User: The target is the immunity protein Imm1 from Variovorax: MIDVTLNGELRAVASPQALRTALARFDADLPHYELWLCVPDGPSLCMLRSGPDAWLMHLRHPGDPGFTSEGDTARDGVAHYTLSNGQVDEYPLAWCIGLPRCHDAVVHFFASAGGRFDGVAWRES

The starting binder is a nanobody, numbered sequentially along its chain: EVQLVESGGGLVQTGDSLRLSCAASGSGGSILISAWFRQAPGKQRELVARVLRQGSTAYADFAKVRFTISRDTAKQTVYLQMSSLRPEDTAVYYCAVHNPLGTYWGQGTQVTVSS

Modelled complex:
Amino acid sequence: MIDVTLNGELRAVASPQALRTALARFDADLPHYELWLCVPDGPSLCMLRSGPDAWLMHLRHPGDPGFTSEGDTARDGVAHYTLSNGQVDEYPLAWCIGLPRCHDAVVHFFASAGGRFDGVAWRES
Amino acid sequence: EVQLVESGGGLVQTGDSLRLSCAASGSGGSILISAWFRQAPGKQRELVARVLRQGSTAYADFAKVRFTISRDTAKQTVYLQMSSLRPEDTAVYYCAVHNPLGTYWGQGTQVTVSS
């Protein structure tokens, strides 16, 4: 069972197809969000989104410091992310991989019970 | 830059309880993962427990029943409640936090459990 939380709130998701529909809804309804997918005692995935910009962090197991997405390394600057508690962080635009690819990685994680999506270039944290 | 200070270690008897605390300070990105590790003499450092920013916890097998990790986000503090301590729990306990920019470690606090 994979736990899905949006901005700290647990969401019931029954299938990979339901998750993809939910992601489109989240993007339409919210200007930003923090999304977590967690396999109990296993891998976890975080997606941080601010408007059109989003990036991922994947943990292979509970003690893993993790991997972050690597997008267009030529992109300078930062995007601002409002986290679930209202704190605003800045992260490099170079980490951002676009919303469709973030969706693909999130759905893959869900469908594979914690797999890391090969369509994303990952950088060890 | 995040700085971590552990406290609460000490010498106790088998069966006792201890609560370890780890206070985080400094600037940097938001903490996504908070964890406790331990290292006994001659052994590799091992995960005890971790809590994700969204609240999910995970424990090593030896800790699942006897230890509880928790956070007080207002105080930027993570705790490890240890109960039913055994001599094999003797180790230096380290707090660790991870944000997307790096992993930060405390200096460690000694826990010694006598029979």

What is the site like?

Model: It is mostly strands and loops. Imm1 offers aromatic and nonpolar surface at Trp36, Trp55, Met57, Leu59, Tyr91 and Trp95, a loop containing Pro62 and Pro65, and the acidic Glu34, Asp41 and Asp89. All structures and binding outcomes here come from computation rather than experiment. Each variant is compared with the template, the best design so far.

User: Binder Ala58 rests on target Pro62, and binder Pro100 on Trp55, Tyr91 and Trp95. What does A58V/P100S do to binding?

Model: It is predicted to impair binding severely, and no reliable pose emerges. Serine may suit the aromatic cluster poorly, or valine may crowd the target loop.

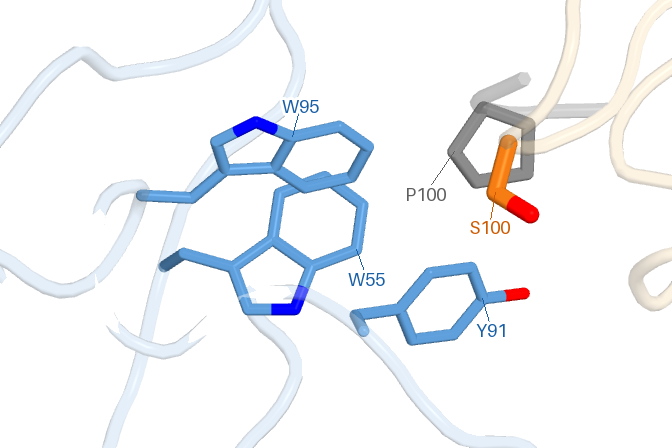
P100S is overlaid on the earlier pose, with the old side chain gray, the new one orange, and target Trp55, Tyr91 and Trp95 blue. Only one of the repeated predictions is pictured each time, with dashes for its possible hydrogen bonds; the text counts only contacts that most of the models share.

User: Binder Arg53 forms a salt bridge with target Glu34, touches Leu83 and hydrogen-bonds to Asn85. Does R53H/A58K improve recognition?

Model: No, predicted recognition is far worse, with no dependable placement. The shorter, mostly neutral histidine probably loses the salt bridge, though Lys58 could also be responsible.

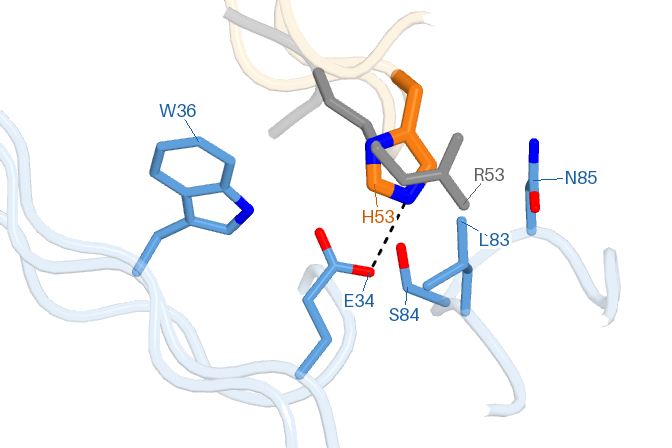
R53H is shown with target Glu34, Leu83 and Asn85.

User: Binder Ser30 hydrogen-bonds to target Gln87 and Asp89. Is S30V/A58K predicted to bind more tightly?

Model: No, modelled binding is much weaker and the pose uncertain. Valine lacks serine's hydroxyl, but its effect cannot be separated from the lysine's.

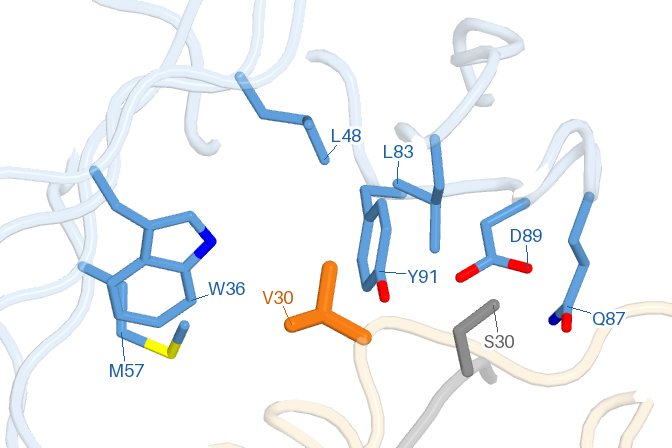
S30V is shown with target Leu83, Gln87 and Asp89.

User: In CDR2, Leu52 lies against target Trp36, and Ala58 against Pro62. Explain what L52R/A58Y does.

Model: It greatly impairs computed binding, leaving no trustworthy pose. A charge on nonpolar surface and a bulky ring by the target loop are both plausible causes.

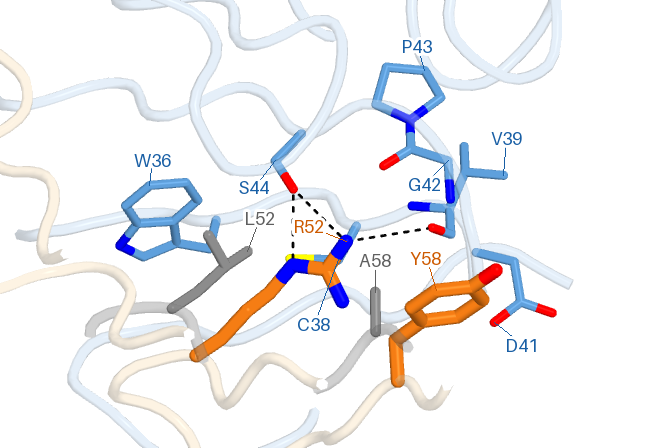
L52R/A58Y is shown with target Trp36, Cys38 and Asp41.

User: Does L52I alone, at that same Trp36 contact, improve recognition?

Model: No, predicted recognition worsens sharply. Ile52 keeps target Trp36 and adds Cys38, while binder Ile33 gains Trp36 and binder Gln54 gains Thr5 and Asn7. However, binder Leu47 and Ala58 lose target Gly63 and Pro62, respectively. Branching nearer the backbone may loosen the hold on that loop.

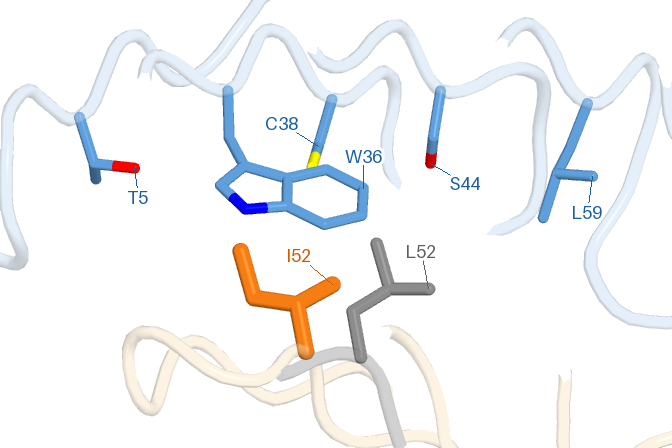
L52I is shown with target Thr5, Trp36 and Cys38.

User: Binder Gln54 also leans on target Trp36. Is Q54D expected to bind more tightly?

Model: No, it is expected to bind far more weakly, and its placement is unresolved. A short, charged carboxylate probably makes a poor neighbour for the tryptophan ring.

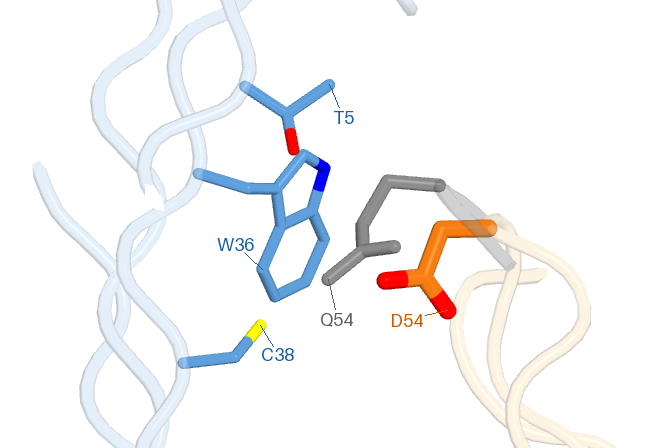
Q54D is shown with target Thr5, Trp36 and Cys38.

User: What does A58K do by itself, replacing the alanine against target Pro62?

Model: It badly impairs predicted binding, with no reliable pose. Lysine may be too long for this spot. Since it suffices to do the damage, the earlier pairs say little about R53H or S30V.

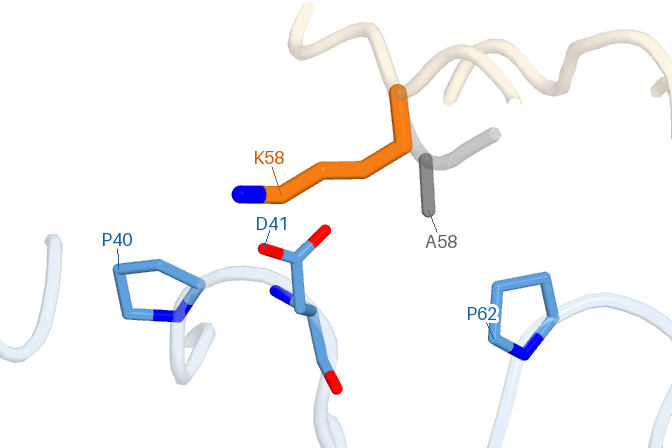
A58K is shown with target Pro40, Asp41 and Pro62.

User: Does A58L, an uncharged replacement at that Pro62 contact, improve recognition?

Model: No, computed recognition is much worse, and the binder cannot be placed with confidence. That suggests size, more than charge, is the difficulty.

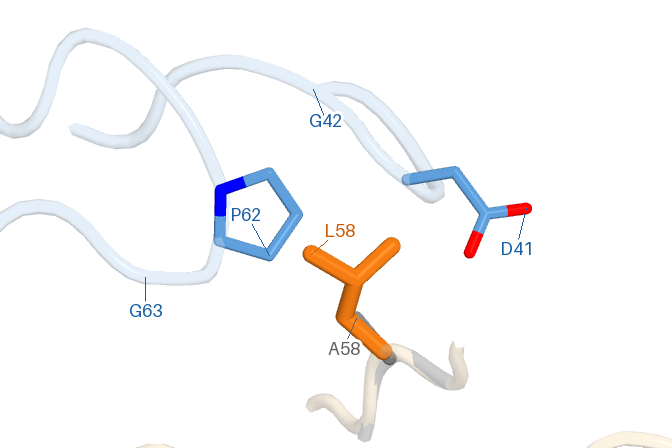
A58L is overlaid on the earlier pose beside target Asp41, Pro62 and Gly63.

User: Binder Arg50 also touches target Pro62. Is R50F predicted to bind more tightly?

Model: No, modelled binding is weaker. The pose shifts and Phe50 meets target Gly63. Binder Ser27, Gly28 and Ile31 gain contacts, but Ser30 loses its hydrogen bonds to target Asp89, and Ile33 leaves target Leu59. The rigid ring may fit the loop less well than flexible arginine.

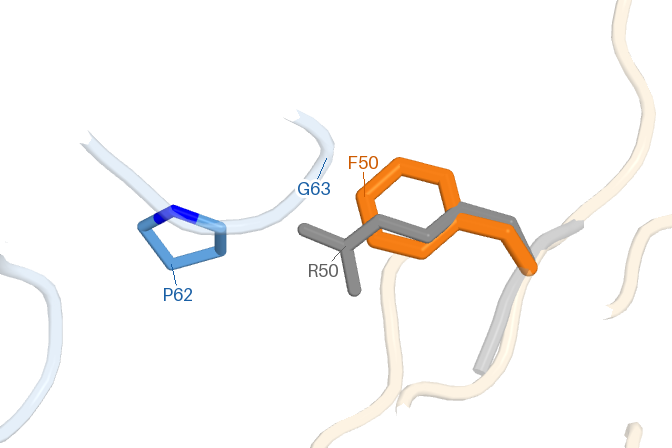
R50F is shown with target Pro62 and Gly63, the old binder overlaid on the new pose.

User: Leu32 in CDR1 contacts target Trp36 and Met57, and Leu101 in CDR3 contacts Trp95. What does L32V/L101A do?

Model: It enhances predicted binding and becomes the template. Val32 keeps both partners, Ala101 makes no lasting contact, and binder Arg53 loses its hydrogen bond to target Asn85. These contacts do not explain the gain, and neither mutation can be credited alone.

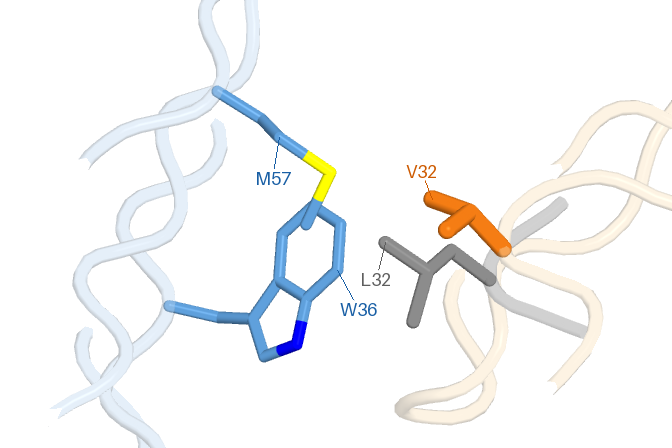
L32V is shown with target Trp36 and Met57.

User: Binder Ile33 sits against target Leu59, and Leu52 against Trp36. Does I33Y/L52A improve recognition?

Model: No, predicted recognition falls steeply, without a credible pose. Tyrosine may overfill one spot while alanine leaves a gap at the other.

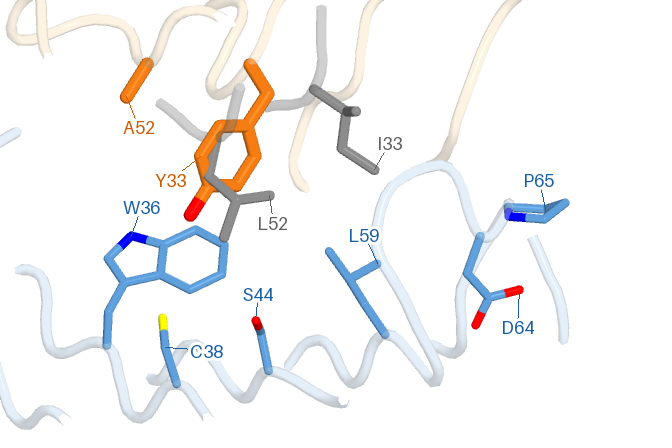
I33Y/L52A is shown with target Trp36, Cys38 and Leu59.

User: Is S30G/A58L expected to bind more tightly, given binder Ser30's bonds to target Gln87 and Asp89, and Ala58's contact with Pro62?

Model: No, computed binding is far weaker. In a shifted pose, Gly30 only grazes target Leu83 and Asn85, and Leu58 meets Asp41. Binder Phe37 reaches the Pro62 loop, but Val32 and Ile33 lose target Met57 and Leu59. Lost hydrogen bonds and added bulk may both contribute.

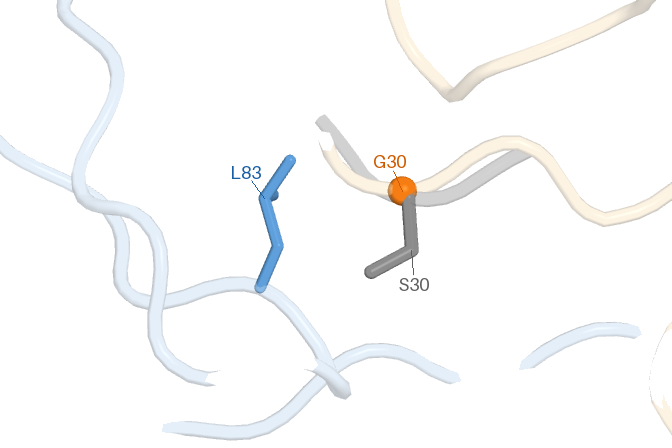
S30G is shown with target Leu83, the old binder overlaid on the new pose.

User: His98 in CDR3 touches target Pro65 and Ser125 and hydrogen-bonds to the Pro65 backbone, while binder Gln54 touches Trp36. Explain what Q54D/H98W does.

Model: It strongly impairs modelled binding and leaves the pose undetermined. Q54D was already damaging alone, so tryptophan's share is unclear.

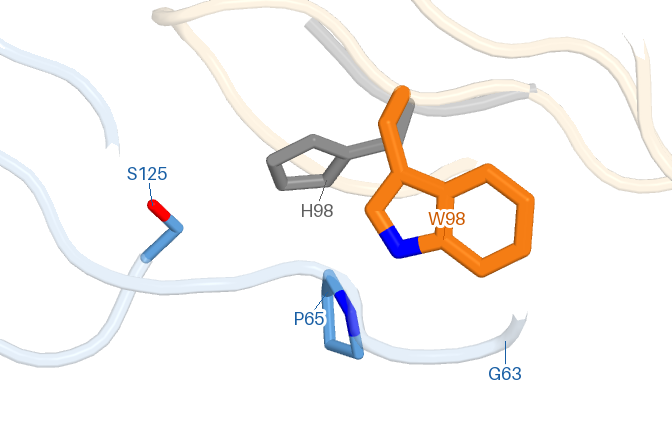
H98W is overlaid on the earlier pose beside target Gly63, Pro65 and Ser125.

User: Binder Val32 contacts target Trp36 and Met57, while Arg53 pairs with target Glu34 and touches Leu83. Does V32M/R53Y improve recognition?

Model: No, predicted recognition is far poorer. Met32 retains only Met57. Tyr53 lies against Glu34, Leu83 and Asn85 and hydrogen-bonds to Asn85, but cannot form the salt bridge. Binder Arg50 also loses its bond to the target Pro62 backbone. Any of these losses could matter.

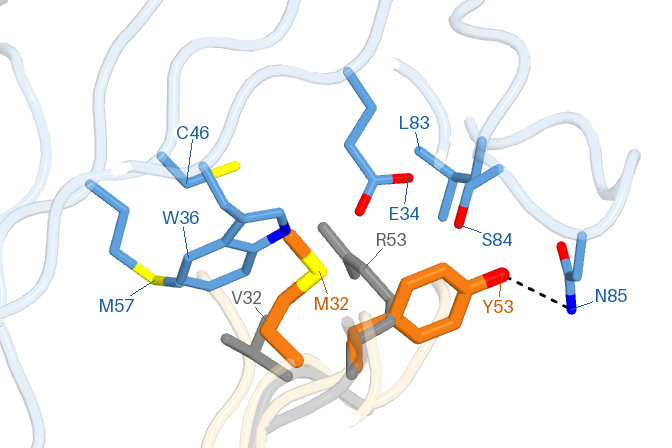
V32M/R53Y is shown with target Glu34, Trp36, Met57 and Asn85.

User: Binder Gly28 has no stable contact, and His98 holds target Pro65 and Ser125. Is G28T/H98W predicted to bind more tightly?

Model: No, it is predicted to bind much more weakly. Thr28 finds no steady partner, Trp98 touches Pro65 without the hydrogen bond or Ser125, and binder Ser30 loses its bond to target Gln87. Losing histidine may be costly, though threonine could also distort CDR1.

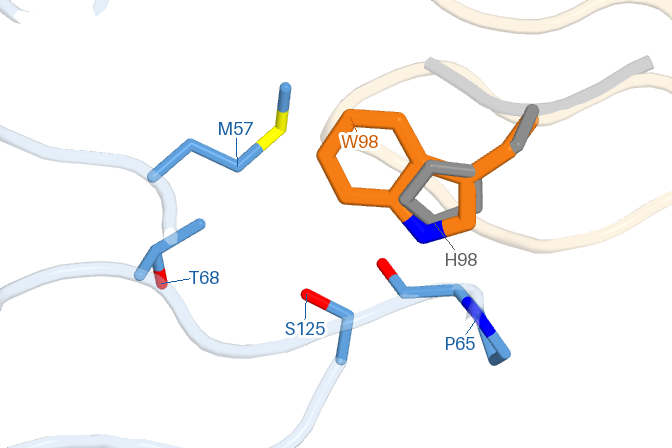
H98W is shown with target Met57, Pro65 and Ser125.

User: Gly29 in CDR1 just brushes target Asp89 and Tyr91. What does G29F do?

Model: It enhances computed binding, and this variant becomes the template. Phe29 settles against target Tyr91 and Trp95, probably covering aromatic surface that glycine leaves open.

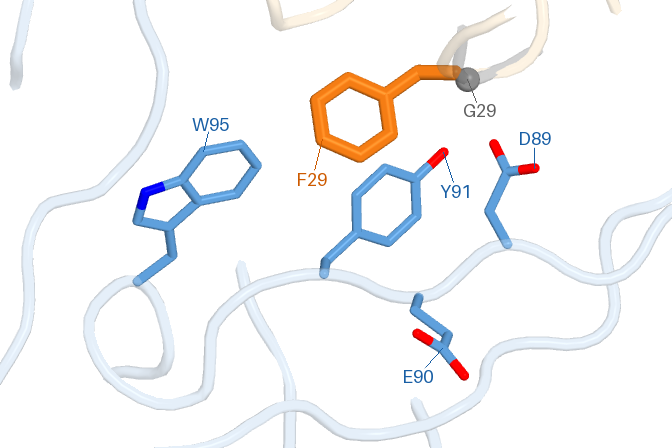
G29F is shown with target Asp89, Tyr91 and Trp95.

User: Does F29D, replacing that ring against Tyr91 and Trp95, improve recognition?

Model: No, predicted recognition worsens greatly, with no dependable pose. Aspartate gives up the aromatic packing and may be repelled by target Asp89 and Glu90.

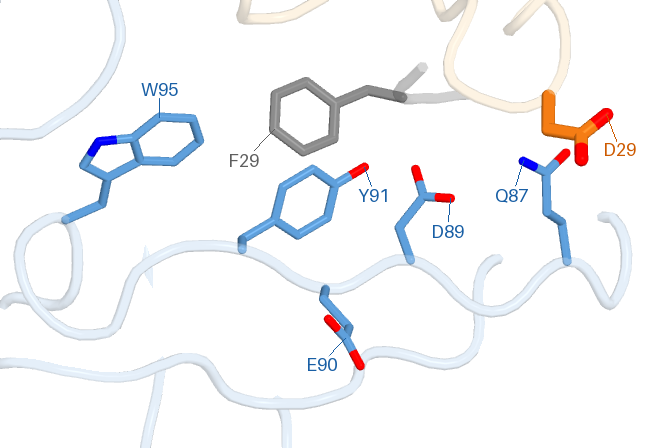
F29D is overlaid on the earlier pose beside target Asp89, Glu90, Tyr91 and Trp95.

User: Which design is best overall?

Model: The one carrying G29F/L32V/L101A, which has a confidently modelled interface and is predicted to bind far better than the start: EVQLVESGGGLVQTGDSLRLSCAASGSGFSIVISAWFRQAPGKQRELVARVLRQGSTAYADFAKVRFTISRDTAKQTVYLQMSSLRPEDTAVYYCAVHNPAGTYWGQGTQVTVSS

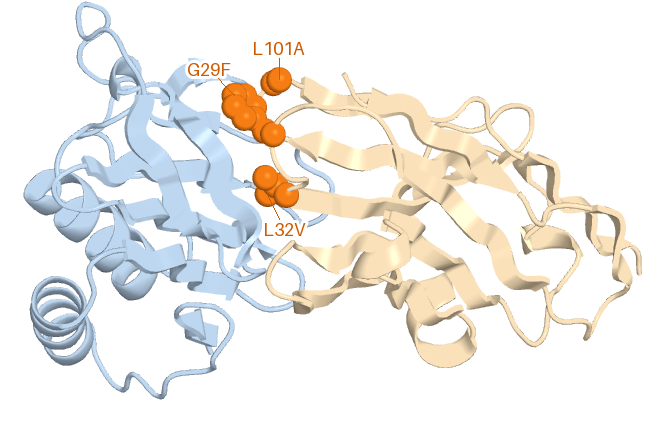
The final complex shows the target pale blue and the binder pale orange, with side chains changed from the start as orange spheres.

User: What does this target want from a binder?

Model: The predictions favor close nonpolar packing: binder Phe29 and Pro100 on target Tyr91 and Trp95, Val32 and Leu52 on Trp36, and Ile33 on Leu59. Smaller side chains at binder positions 32 and 101 are favored as a pair.

Around that core, they favor keeping the binder's polar partners: Ser30 for target Gln87 and Asp89, Arg53 for Glu34, Lys64 for Asp41 and His98 for Pro65, although none of these is varied alone. The target's Pro62 loop is best served by binder Leu47, Arg50 and a small Ala58.

They disfavor larger side chains at binder position 58, aspartate at 29 or 54, phenylalanine at 50, and even the modest swap to isoleucine at 52.